Student: The target is small ribosomal subunit protein bS6 from the Patescibacteria group: MNEAENNIKEYEMAYLLTPEIPEDRIDSEIAELKKLIVDGNGLVNQLGMPERRSLAYPVKKQNHAYFGVVYFDIEPEGLDKIKKALALHKKIIRYLILRKPVESARKKTETKQPSASQIPEQSFDQRLESLLKS

The starting design is an 87-residue minibinder: NEREYSEEEKERIVEEMLEEGAELALTARRRGVSKRETARAIFRAFREIARRKGASPELVRRALREFHMMMPREIDEEDVRALLEEQ

Predicted structure:
Amino acid sequence: MNEAENNIKEYEMAYLLTPEIPEDRIDSEIAELKKLIVDGNGLVNQLGMPERRSLAYPVKKQNHAYFGVVYFDIEPEGLDKIKKALALHKKIIRYLILRKPVESARKKTETKQPSASQIPEQSFDQRLESLLKS
Amino acid sequence: NEREYSEEEKERIVEEMLEEGAELALTARRRGVSKRETARAIFRAFREIARRKGASPELVRRALREFHMMMPREIDEEDVRALLEEQ
């Protein structure tokens, strides 16, 4: 009954938090970020402390931000839920989510067919080829 | 002819660029494409988006710098710097 083991994917999310958060409240903001992922039925694998950094150009009028990365596993439906929650989050001024490559130790995959669904990002193989040739 | 975009609209264009850059980087890593070629492909994709939208080349520079800042393991600073110094 609970066997959606074929849909869980590994992700990395880089994020920027507004510098308006006091430093002594960063821990609670990280806990809220973790809770947001857990509420989407994600499992947080790694969540380091963000670092304050200068930005090369302003983002949302800020010249500094707290930068961090979180690694988590989640199903696509949960990822959609997280993205909706992130869009409403006022303290995250930017985020970018990248699915981790399976190459890193996915012990069972043979060079054969990764493909679950290869539709929209399916064109990224062709897109990349076009951008590399020239 | 360059279009005038509000700052909010520019932010959305940059977000679109960053999302495409992330997909390209994932694809490039899966295919074993070098970081240098990955950076070049991402730069070209950003320029293509800007051209279609009539957006300033400055947005391409912003997006590439932000992409590197957020995903420093996908492309290297020296490759970004070299691309931004070329015409």

Where do they meet?

Tutor: Binder helix 3 and part of helix 1 lie against the target's strands, around R94 and L96, and its loop carrying Y57. Binder helices 1 and 2 meet a target helix with hydrophobic F124, L128 and L131 and charged D125, R127 and E129. However plausible, these structures and binding effects are predictions, not measurements.

Student: What does E to D at position 23 of the binder do?

Tutor: In the template, meaning the best design so far, E23 in helix 1 rests against target F124. The mutant shows a predicted loss. D23 still reaches that ring, but the binder shifts and its E15 loses a salt bridge to target R94. The shorter side chain may fit only at a cost elsewhere.

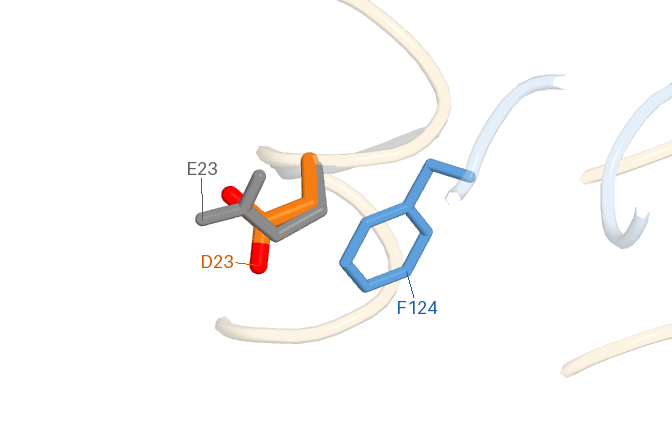
E to D at position 23 beside target F124, designs overlaid, with the old side chain gray, the new orange and target residues blue. In every panel, a dashed line is a polar contact in that particular model; a bond that most other predictions lack is treated as absent in the text.

Student: And E to D at position 66 with M to Y at position 71?

Tutor: E66 in helix 3 hydrogen-bonds to target Y57 and pairs with target R94, while loop residue M71 contacts target L96 and L98. The predicted loss is large. No reliable placement of the binder emerges, so contacts cannot tell us which edit is responsible.

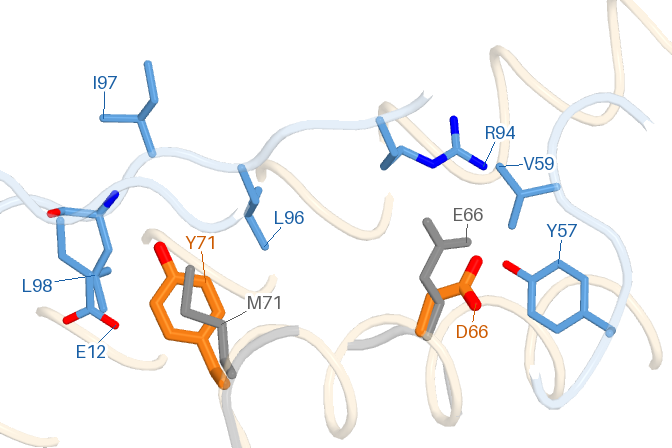
E to D at position 66 and M to Y at position 71, overlaid near target Y57, R94, L96 and L98.

Student: What about A to L at position 41 and A to W at position 45?

Tutor: Both sit in helix 2, where A41 grazes target L128, L131 and L132, and A45 lies against target L131. This gives a predicted loss. W45 reaches target F124, R127 and L131, but L41 has no lasting contact and the binder sits differently. The added bulk may not fit the original arrangement.

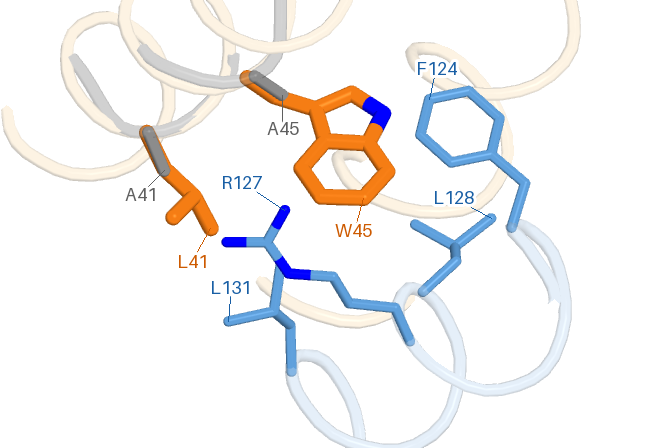
A to L at position 41 and A to W at position 45, overlaid near target F124, R127, L128 and L131.

Student: How about R to Q at position 65 with F to M at position 67?

Tutor: In binder helix 3, R65 touches target A56 and F67 touches target L96. Predicted binding is essentially unchanged, so the template stays. Q65 keeps its contact, and M67 makes no steady one. Binder M70 picks up target L16 and L96, perhaps compensating.

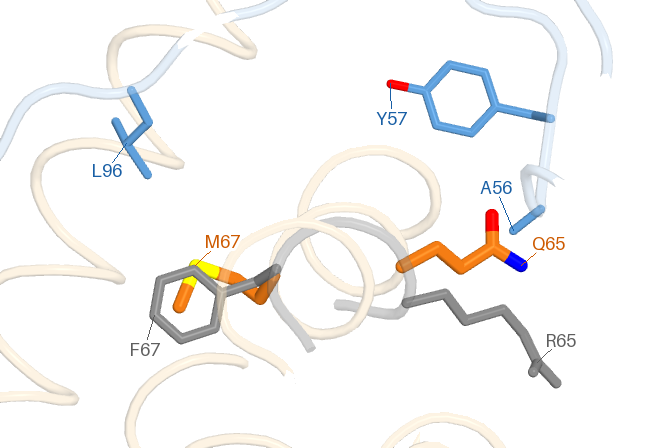
R to Q at position 65 and F to M at position 67, with target A56, Y57 and L96.

Student: What follows from R to N at position 30?

Tutor: R30 in helix 1 forms a salt bridge with target D125. The prediction is about level, and the edit is not kept. N30 merely brushes target P101. The bridge seems dispensable, possibly because binder R31 pairs with the same aspartate.

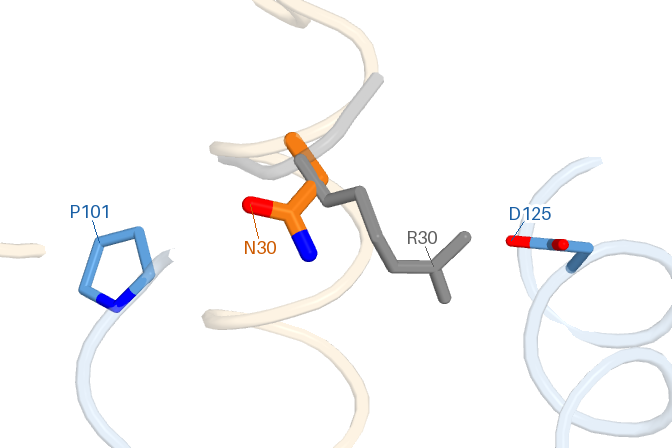
R to N at position 30, with target P101 and D125.

Student: And R to M at position 29 with E to Y at position 66?

Tutor: R29 in helix 1 touches target P101, and E66 has its polar links to target Y57 and R94. A predicted loss results. Both new side chains keep those neighbors, but Y66 makes neither the hydrogen bond nor the salt bridge. Losing the acid is a plausible cause, though the edits are not separated.

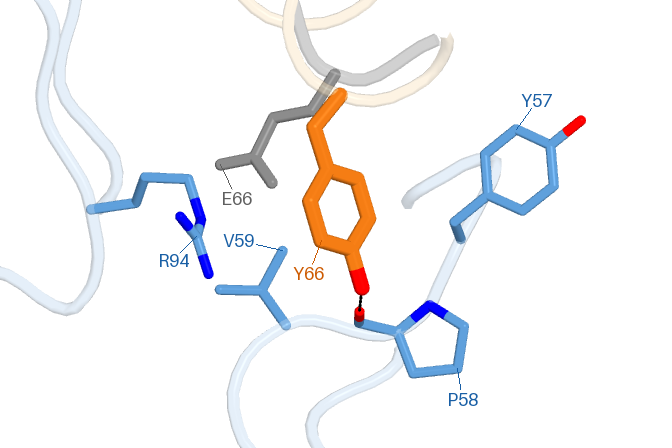
E to Y at position 66, with target Y57, V59 and R94.

Student: What about R to H at position 31 and E to A at position 37?

Tutor: R31 in helix 1 bridges to target D125 and E129, while E37 in helix 2 skims target L132. Together they bring a predicted loss. Neither replacement holds a contact, and the binder adopts another pose. Histidine, shorter and mostly neutral, probably cannot serve those acids, though A37 may contribute.

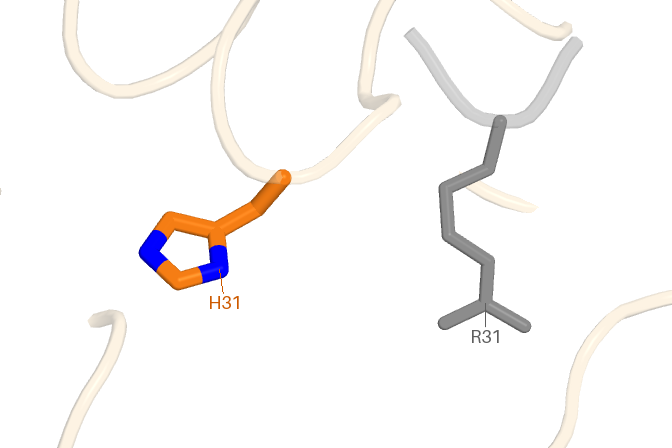
R to H at position 31, with the designs overlaid.

Student: What does V to I at position 14 do?

Tutor: V14 in helix 1 lightly touches target Y57 and R94. Here there is a predicted gain, and the mutant becomes the template. I14 only grazes target R94, while target L98 trades binder E74 for binder A22. These contacts do not readily explain the gain.

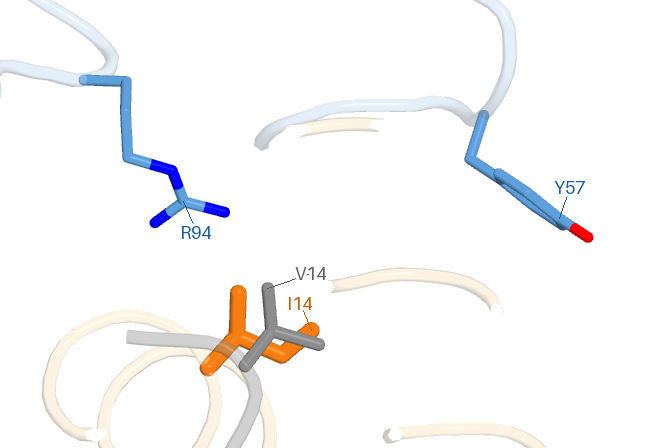
V to I at position 14, with target Y57 and R94.

Student: How about A to G at position 45 with E to D at position 66?

Tutor: A45 sits against target L131, and E66 pairs with target R94. The outcome is a predicted loss. G45 scarcely reaches the target, and although D66 keeps the bridge, binder E15 loses its own to target R94. Glycine may loosen helix 2, or the shorter acid may disturb the charge network.

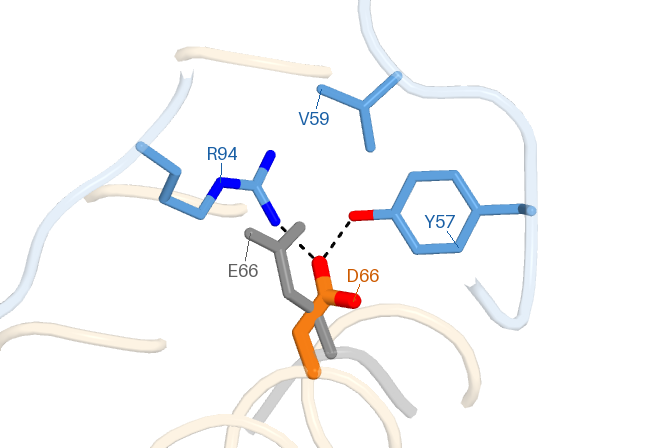
E to D at position 66, with target Y57, V59 and R94.

Student: And M to S at position 69 with M to F at position 70?

Tutor: In helix 3, M69 contacts target L16 and L55, and its backbone hydrogen-bonds to target R53. M70 lies on target A14, Y15, R94 and Y95. A predicted gain makes this the template. S69 keeps target L55 and hydrogen-bonds to the backbone of target Y57, while F70 adds target L16, F67 and L96. A small neighbor may let the ring cover more of the strands, but neither edit alone can be credited.

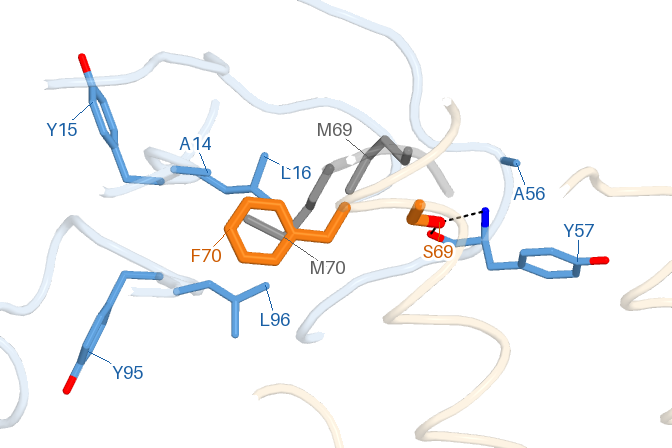
M to S at position 69 and M to F at position 70, with target A14, L16, Y57 and L96.

Student: What about E to Q at position 37 and F to M at position 70?

Tutor: E37 skims target L132, and F70 covers that strand patch. There is no appreciable predicted change, and the template stands. Q37 settles against target L132, and M70 keeps all the ring's partners except target L16. Methionine may suffice beside binder S69, or Q37 may offset a cost.

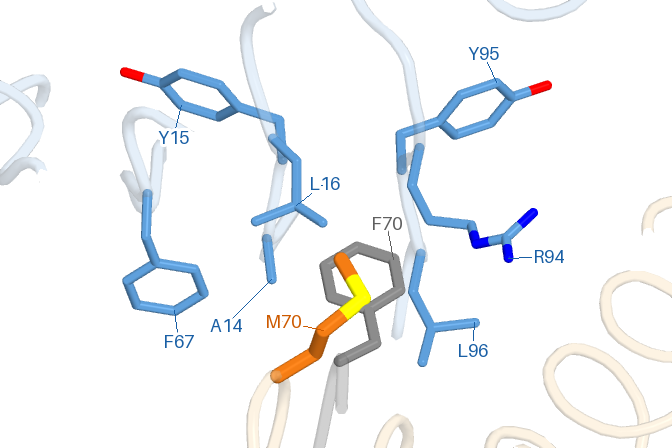
F to M at position 70, with target A14, L16, F67 and L96.

Student: What happens with R to L at position 44 and R to W at position 65?

Tutor: R44 in helix 2 hydrogen-bonds to the backbone of target L131 and touches target S134. R65 now rests on target Y57. This mutant suffers a large predicted loss. L44 cannot make that bond, and W65 contacts target A56 and Y57 while binder H68, E77 and V80 lose that tyrosine. The missing bond, crowding by tryptophan or both could be responsible.

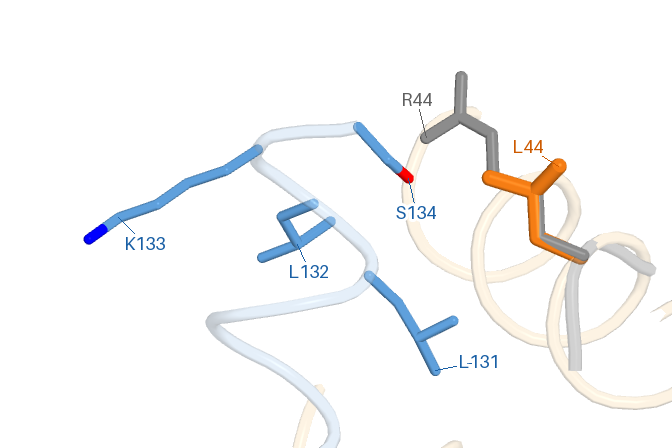
R to L at position 44, with target L131, L132 and S134.

Student: And E to D at position 20 with A to L at position 45?

Tutor: E20 in helix 1 pairs with target R127, and A45 touches target L131. The pair yields a predicted gain and enters the template. D20 keeps the bridge and adds target F124, while L45 stays on target L131. Both may fit the target helix more snugly, but their shares are unknown.

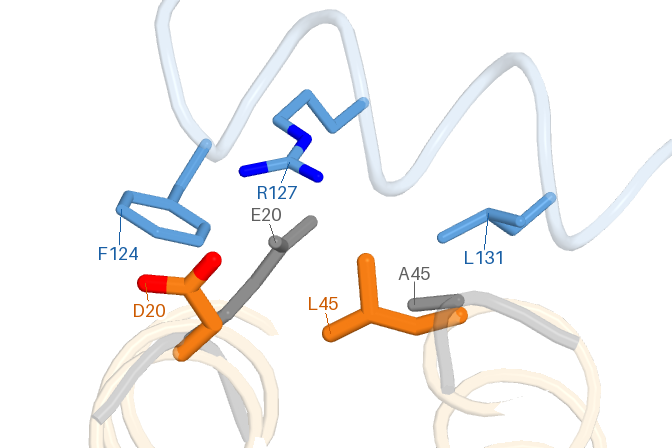
E to D at position 20 and A to L at position 45, with target F124, R127 and L131.

Student: What does E to P at position 37 do?

Tutor: E37 has only its glancing contact with target L132. A large predicted loss follows. P37 makes no steady contact, and binder D20, L24 and T27 lose target F124, L131 and D125, respectively. Proline restricts the backbone and lacks an amide hydrogen, so it may distort helix 2 and displace helix 1.

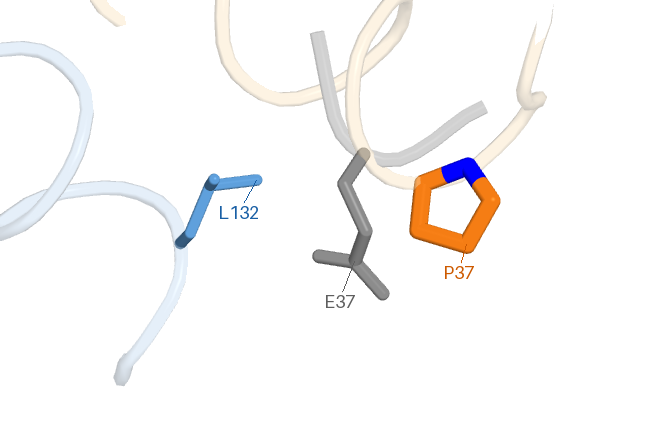
E to P at position 37, with target L132.

Student: How about E to K at position 11?

Tutor: E11 in helix 1 forms a salt bridge with target R94. Reversing the charge causes a large predicted loss. K11 sits near target K60, and the bridges from binder positions 11 and 15 both vanish. This positive patch probably repels lysine.

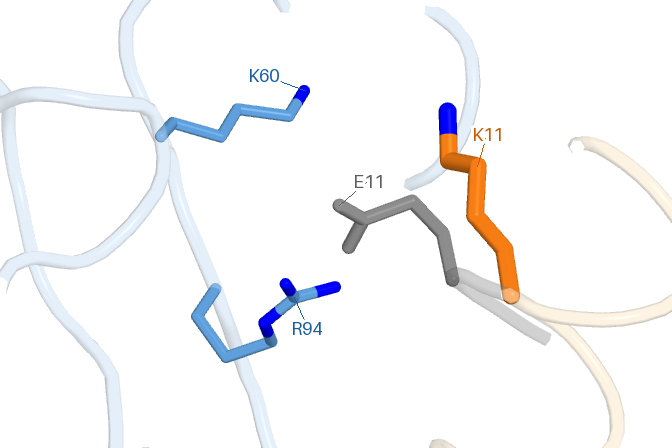
E to K at position 11, with target K60 and R94.

Student: And E to Y at position 66 with F to G at position 70?

Tutor: E66 touches target V59 and pairs with target R94, beside the strands that F70 covers. The mutant shows a large predicted loss, with no dependable pose. Removing both the charge and the ring plausibly leaves helix 3 unanchored.

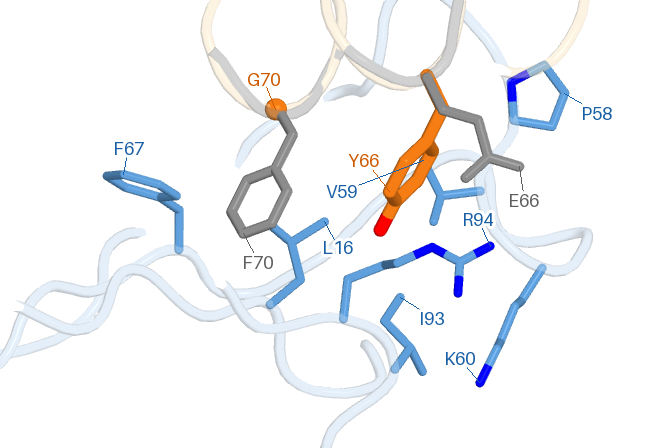
E to Y at position 66 and F to G at position 70, overlaid near target L16, V59, F67 and R94.

Student: What about D to E at position 20 with M to A at position 71?

Tutor: D20 engages target F124 and R127, and M71 touches target L96. The result is a predicted loss. E20 keeps only the salt bridge, and A71 has no stable contact. Reduced packing at either place could explain it.

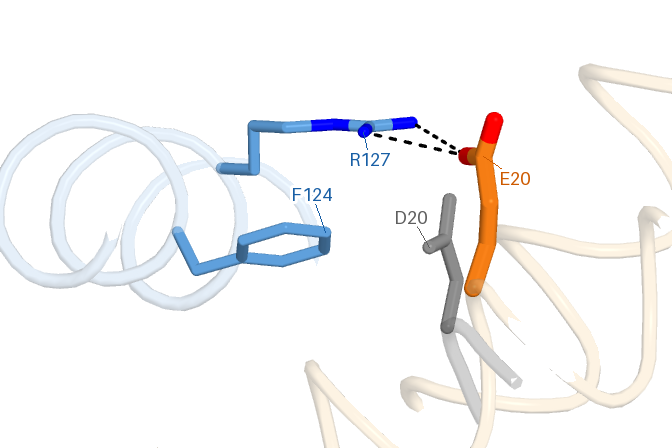
D to E at position 20, with target F124 and R127.

Student: Which design is best overall?

Tutor: The template carrying I14, D20, L45, S69 and F70, with a large predicted gain over the start: NEREYSEEEKERIIEEMLEDGAELALTARRRGVSKRETARAIFRLFREIARRKGASPELVRRALREFHSFMPREIDEEDVRALLEEQ

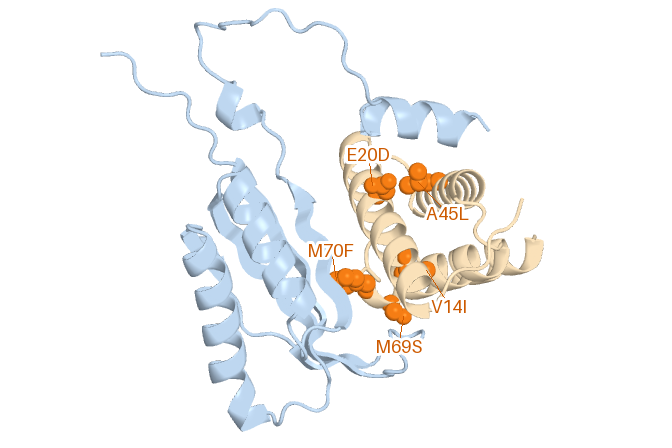
The final complex, with the target pale blue, the binder pale orange and side chains differing from the start as orange spheres.

Student: So what does this target want from a binder?

Tutor: The predictions favor acids at binder positions 11, 15 and 66 around target R94. Over the strands, they favor a large hydrophobic residue at 70, with serine at 69 and methionine at 71. Isoleucine is preferred to valine at 14, for unclear reasons.

Along the target helix, they favor leucines at binder positions 24 and 45, aspartate at 20, glutamate at 23, and arginines at 31 and 44 for the target's acids and backbone. They argue against lysine at 11, proline at 37 and shortening at 23. Less certainly, since those edits come paired, they discourage glycine at 45 or 70, tryptophan at 45 or 65, and replacing glutamate at 66.